User: The surface for the binder to cover is a mostly helical patch of FlhD, a flagellar transcriptional regulator, with polar, charged and hydrophobic side chains.

Target: MSATSEMLAEINEVNLSYLLLAQRLLREDKAMGMFRMGISEELADVLANLTLAQTVKLAASNQMLCRFRFDDHALLSSLADKGRSSAVSHAHSAILMAGQPVESLR

Starting minibinder: SNEFMKKIYELKEKVPNSIDAAIEMFKLLKERLKKYPDDEDAQRFLSQLVMEVLPKIPPEKRRELIRKLLKDPIGAIDGFEKALEEVKQ

Predicted complex (target, then binder):
């Protein structure tokens, strides 16, 4: 079955979109970009300094570059909470939407 | 302080609200990168412009353009210009 080949191509597409967004966020406000992406300062420095050629090459790696934050399973369970209208829950949803590729939300 | 940087910054400010500004910026970046392929500032401006305009392009064309970027980032500029011209219509 070649569903795997098609899925790898989609991974490359998501990776490039993710890297372009990450570079934009980090260039605009490094601290906020790190917060939104859930990444270390060391990784942020690497991503912000990639050229377009390097970015495209990295995107074609056939593995997802973005990861779920290890601490976020509790946050995601909190988002499933039955519509309690806490500002924190809404902020967490906005953070996930702004920092995630399309697959996280619809 | 040069003419290229001055013009690029002027266009960048207009891009969120002007498809024509985005198209003009693509043309300037293509010309610059054709002459200076290793210009890192121009490459970063191209990345920023691509991310700004992708949401404005229909989803079916968006994937094609991402695939072109993966193959040849500078060569993909013509595809972005064409897609934006079609969006204007």
């Amino acid at each position: 079955m070649s569903a795997t080949s098609e899925m790898l191509a989609e991974i490359n597409e998501v990776n490039l979109s993710y890297l372009l967004l990450a570079q934009r966020l980090l260039r605009e406000d490094k601290a906020m970009g790190m917060f939104r992406m859930g990444i270390s300062e060391e990784l942020a420095d690497v991503l912000a300094n990639l050229t377009l050629a390097q970015t495209v090459k990295l995107a074609a790696s056939n593995q997802m570059l973005c990861r779920f934050r290890f601490d976020d399973h509790a946050l995601l369970s909190s988002l499933a909470d039955k519509g309690r209208s806490s500002a924190v829950s809404h902020a967490h949803s906005a953070i996930l939407m702004a920092g995630q590729p399309v697959e996280s939300l619809r | 302080s040069n003419e290229f940087m001055k013009k690029i910054y002027e266009l960048k400010e207009k891009v969120p609200n002007s498809i024509d500004a985005a198209i003009e910026m693509f043309k300037l970046l293509k010309e610059r990168l054709k002459k200076y392929p290793d210009d890192e500032d121009a490459q970063r401006f191209l990345s920023q412009l691509v991310m700004e305009v992708l949401p404005k392009i229909p989803p079916e064309k968006r994937r094609e353009l991402i695939r072109k970027l993966l193959k040849d980032p500078i060569g993909a500029i013509d595809g972005f210009e064409k897609a934006l011209e079609e969006v204007k219509q």

Model: All structures and outcomes here are computed, not measured. The starting design, our initial running best, has no reliably predicted placement on FlhD.

User: In the first trial, is the binder's L46→K, Q48→K variant an upgrade or a downgrade?

Model: A predicted downgrade. Both swaps add positive charge to helix 3, but neither design docks convincingly, so contacts cannot explain it.

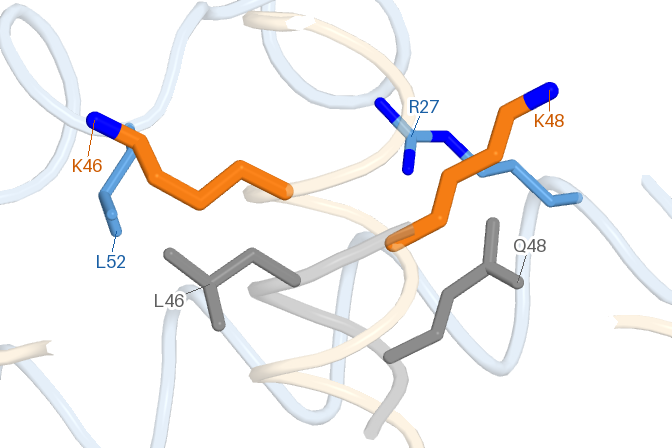
L46→K and Q48→K with target R27 and L52; old side chains are gray, new ones orange and target residues blue. Each close-up shows one of several predicted models, with close polar atoms joined by dashes; only those that persist from model to model count as bonds in the text.

User: Do Q43→L and R67→H improve complementarity?

Model: No, predicted binding worsens. Helix 3 gains a hydrophobic side chain and helix 4 loses an arginine, with placement still uncertain.

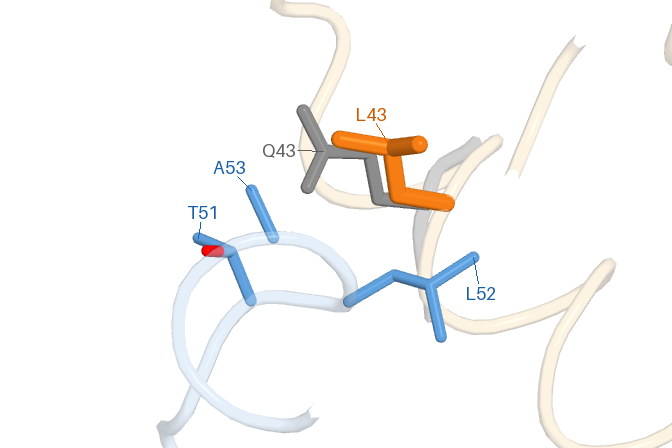
Q43→L with target T51, L52 and A53.

User: Do Q43→R, S47→T, E52→D and P73→L weaken or strengthen association?

Model: They weaken it in the model. These helix 3 and loop swaps leave no dependable interface to interpret.

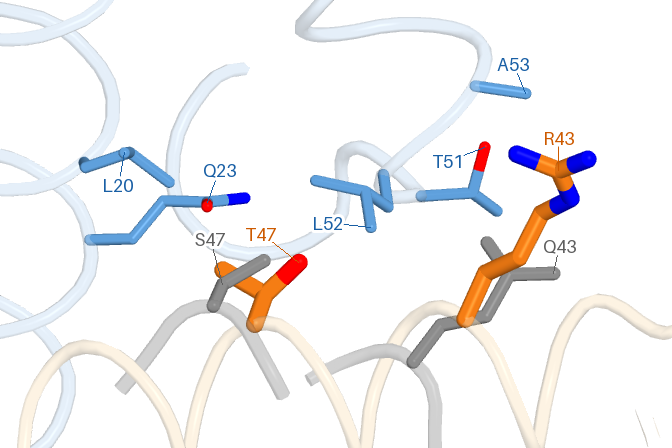
S47→T and Q43→R with target Q23, T51 and L52.

User: With E40→R, E52→F, I66→L and R67→I, is binding less or more avid?

Model: Less avid, by prediction. Charges change on helices 3 and 4, but docking remains unresolved.

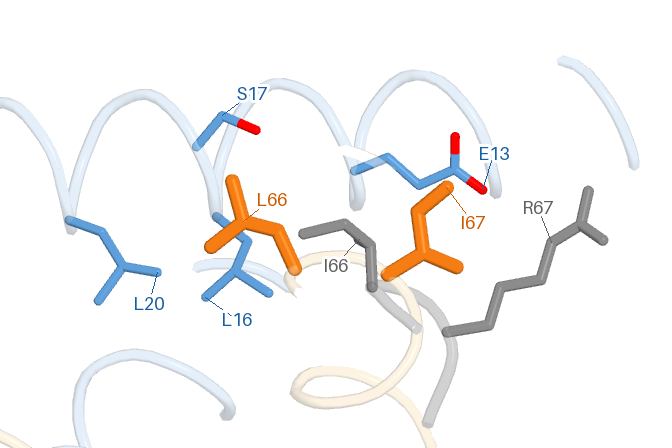
I66→L and R67→I with target E13 and L16.

User: What would you anticipate from Q43→D, E52→K, R67→V and P73→A?

Model: A predicted decline, again without trustworthy contacts to explain it. The start remains the running best.

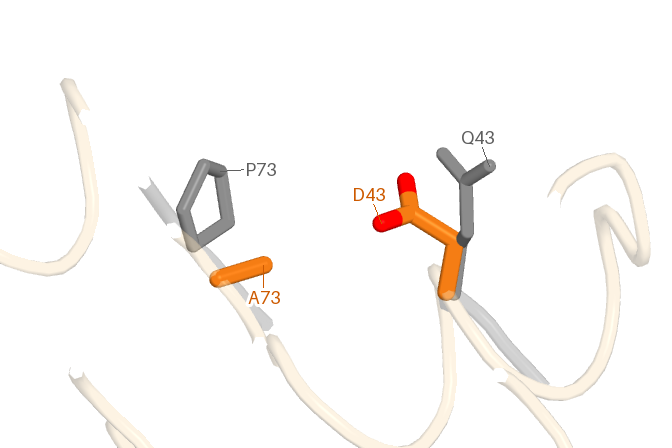
Q43→D and P73→A, with the old binder laid onto the new pose and no target residue close enough to draw.

User: Rate R44→K with M51→S.

Model: Highly beneficial, the prediction says, and this becomes the running best. Helix 3 now has a defined place: binder K44 rests against target T51, while binder S51 meets target L20 and hydrogen-bonds to R27. A small hydroxyl may fit where methionine could not, though neither swap is tested alone.

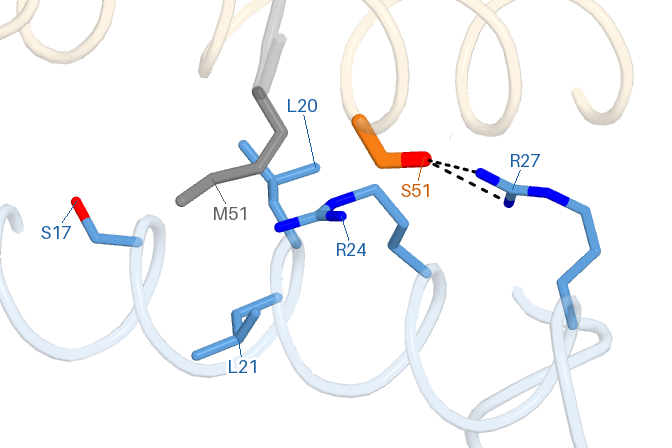
M51→S with target L20, R24 and R27.

User: Are K44→D, E52→A, R63→K and L70→M an upgrade or a downgrade?

Model: A large predicted downgrade, and the defined placement disappears. Previously, binder K44 touched target T51, and binder E52 paired with R27. On helix 4, R63 formed salt bridges with target E10 and E13, while L70 lay against N12, E13 and L16. Any of these losses could matter.

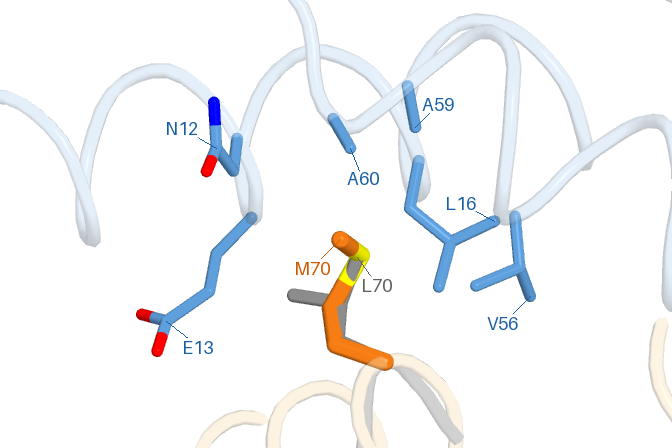
L70→M with target N12, E13 and L16.

User: Do S47→T and E52→A improve complementarity?

Model: No, predicted binding is about unchanged, so neither is kept. Binder S47 hydrogen-bonded to target Q23; threonine instead bonds to the backbone of target L50 and L52. Alanine gives up the salt bridge to target R27 but removes a negative charge near E28, and binder K44 loses its contact with T51. Gains and losses may cancel.

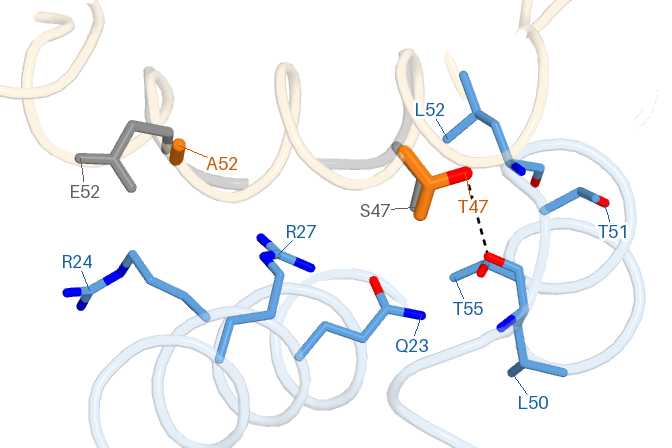
S47→T and E52→A with target Q23, R27 and L52.

User: Do L54→T and L70→A weaken or strengthen association?

Model: They weaken it, as modelled. Binder position 54, on helix 3, only grazes target L20 either way. Alanine at 70 scarcely reaches target N12 and L16, where leucine fitted closely, suggesting that bulk matters. Binder P73 also loses its contact with target L52.

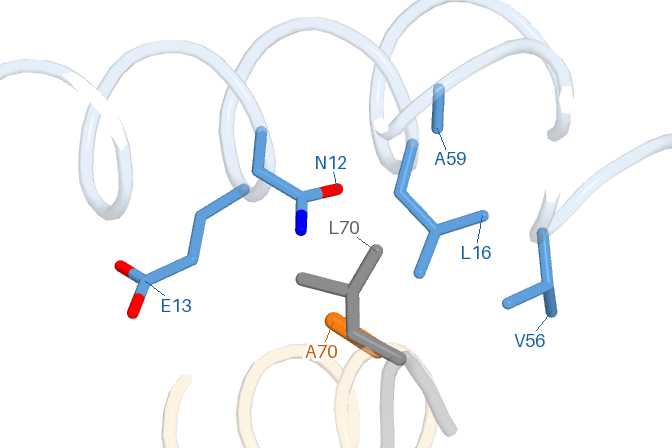
L70→A with target N12, E13 and L16.

User: Does the L70→E, P73→E variant bind less or more avidly than the running best?

Model: Far less avidly, by prediction, with no settled placement. Binder L70 covered target L16, and the loop residue P73 sat against target L52 and V56. Burying carboxylates on those hydrophobic side chains is probably costly.

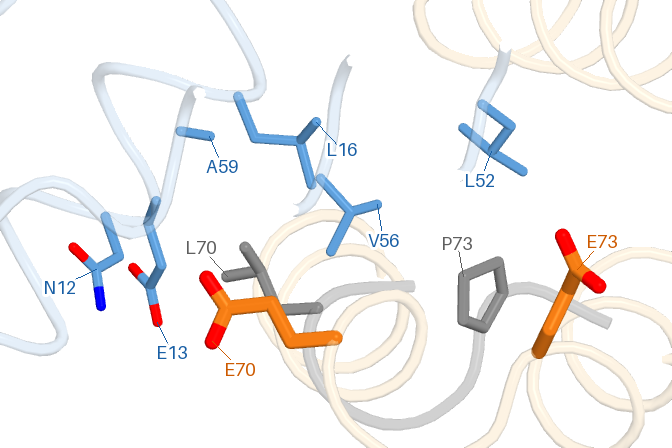
L70→E and P73→E with target L16, L52 and V56.

User: What would you expect from E52→A with I77→L?

Model: A predicted improvement, making this the running best. Alanine again trades the salt bridge to target R27 for likely relief from repulsion by E28. On helix 5, L77 brushes target L52, where isoleucine made no lasting contact, and binder S47 gains a hydrogen bond to target T55. E52→A also featured in a neutral pair, so it cannot simply take the credit.

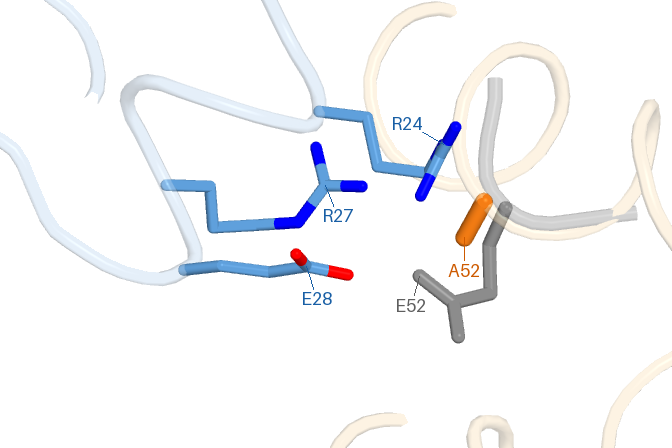
E52→A with target R24, R27 and E28.

User: Rate E40→Y, S47→Y, S51→D and A52→Y.

Model: Very harmful in the prediction, leaving the docking uncertain. Binder E40 and A52 touched the target only lightly, but S47 hydrogen-bonded to target Q23 and T55, and S51 to R27. Three tyrosines and a new charge may overcrowd this face of helix 3.

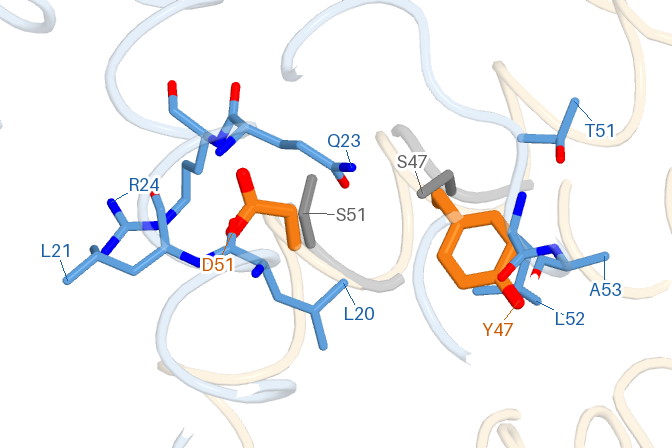
S47→Y and S51→D, laid onto the earlier pose, with target L20, Q23 and L52.

User: Is P55→Q with R63→Y an upgrade or a downgrade?

Model: A predicted downgrade. Glutamine on helix 3 keeps proline's contact with target R24. Tyrosine, however, loses the salt bridges to target E10 and E13, and binder R67 loses its own to E13. That acidic patch seems to prefer a positive partner.

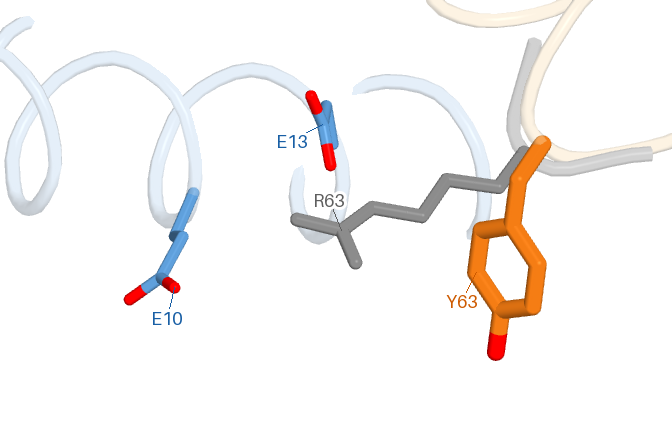
R63→Y with target E10 and E13.

User: Do Q48→E and S51→D improve complementarity?

Model: No, predicted binding worsens sharply, and the placement becomes unreliable. Binder Q48 and S51 both hydrogen-bonded to target R27, the former through a backbone bond. Acids might seem suited to arginine, but position 51 also lies against target L20, where a charge may be hard to bury.

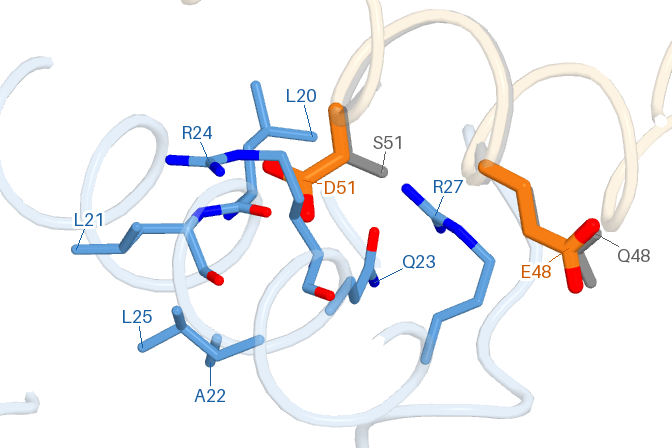
S51→D and Q48→E, laid onto the earlier pose, with target L20, R24 and R27.

User: Do S51→P and L70→N weaken or strengthen association?

Model: They weaken it greatly in the model. Proline touches target L20 and R24 but lacks serine's hydrogen bond to R27, and may strain helix 3. Asparagine loses contact with target E13 and sets a polar group against L16. Binder S47 switches hydrogen-bond partners, and binder Q43 loses its backbone bond with target L52.

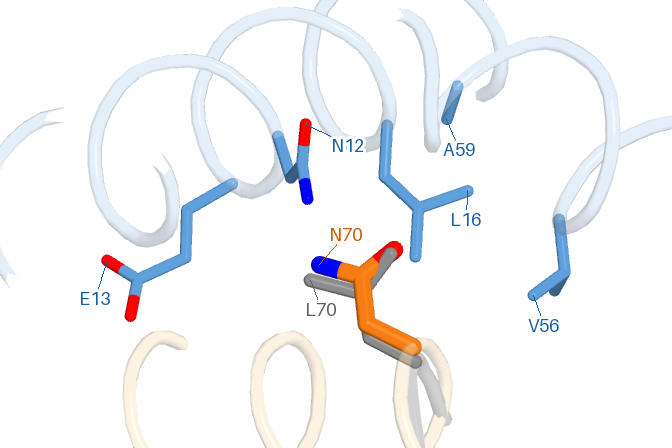
L70→N with target N12, E13 and L16.

User: With Q43→D, F45→Y, S47→T and G79→A, is binding less or more avid?

Model: More avid, by prediction, and this becomes the running best. Binder D43 keeps glutamine's backbone pairing with target L52 and adds a hydrogen bond to that backbone. T47 exchanges serine's bonds to target Q23 and T55 for bonds to the backbone of L50, T51 and L52. Binder Y45 on helix 3 and A79 on helix 5 make no lasting target contact, like their predecessors. A better grip on the target's loop is plausible, but no swap is isolated.

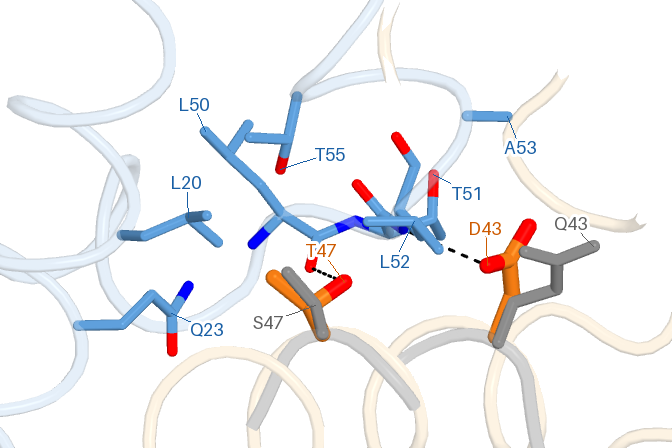
S47→T and Q43→D with target Q23, L50, T51 and L52.

User: What would you anticipate from S51→R, I66→L, R67→T and P73→N?

Model: A steep predicted decline, with no dependable docking. Arginine replaces a hydrogen-bond partner of target R27 with a bulky like charge. On helix 4, binder I66 lay against target E13 and L16, and R67 paired with E13; P73 covered target L52 and V56. Blame cannot be divided.

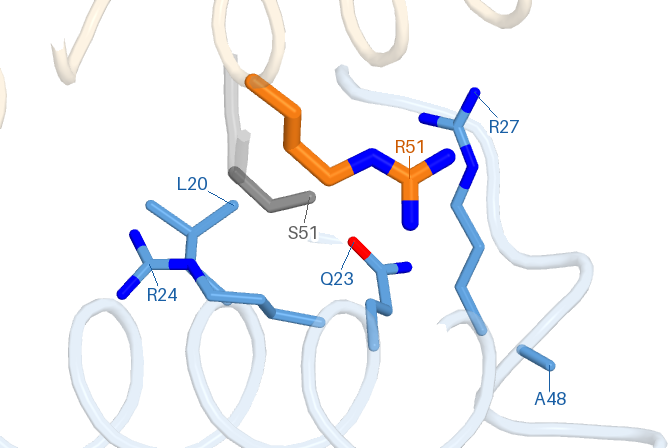
S51→R with target L20, R24 and R27.

User: Rate D43→Y, L46→Q, R63→I and L70→D.

Model: Very harmful, as predicted, and the placement is lost. The swaps remove binder D43's hydrogen-bonding carboxylate, L46's hydrophobic contact with target L52, and R63's salt bridge to E13. Aspartate at 70 would also face target L16 and the like-charged E13, probably a poor match.

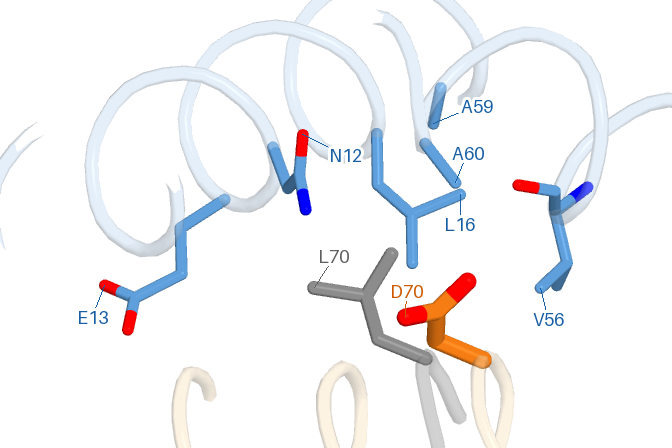
L70→D, laid onto the earlier pose, with target N12, E13 and L16.

User: Which design is best overall, and what does this target want?

Model: The best carries R44→K, M51→S, E52→A, I77→L, Q43→D, F45→Y, S47→T and G79→A. Its interface is confidently modelled, and its predicted binding far exceeds the start's.

Final sequence: SNEFMKKIYELKEKVPNSIDAAIEMFKLLKERLKKYPDDEDADKYLTQLVSAVLPKIPPEKRRELIRKLLKDPIGALDAFEKALEEVKQ

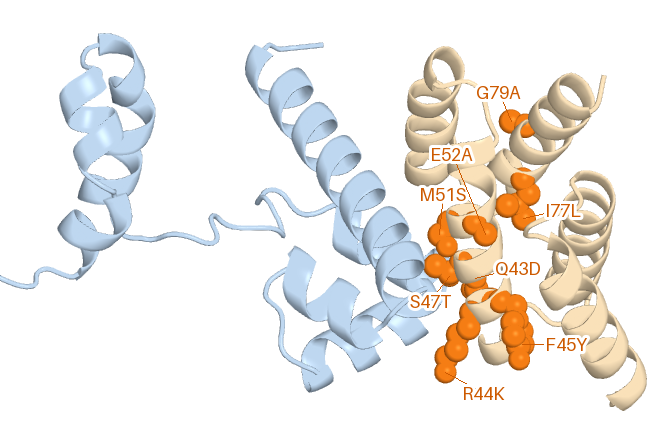
The final complex, with target pale blue, binder pale orange and side chains changed from the start as orange spheres.

The predictions favor compact polar side chains on helix 3: D43 and T47 bonding to the backbone around the target's L50–T51 loop, and S51 between target L20 and R27, supported by binder K44 and Q48. They favor hydrophobic residues at binder 46, 50, 66, 69, 70 and 73, covering target L16, L20, L52 and V56, and arginines at 63 and 67 facing target E13.

They disfavor charge, bulk or proline at binder 51, replacing leucine at 70, especially with something small or polar, and removing the positive charge at 63. Every trial combines swaps, so these single-position preferences remain inferences.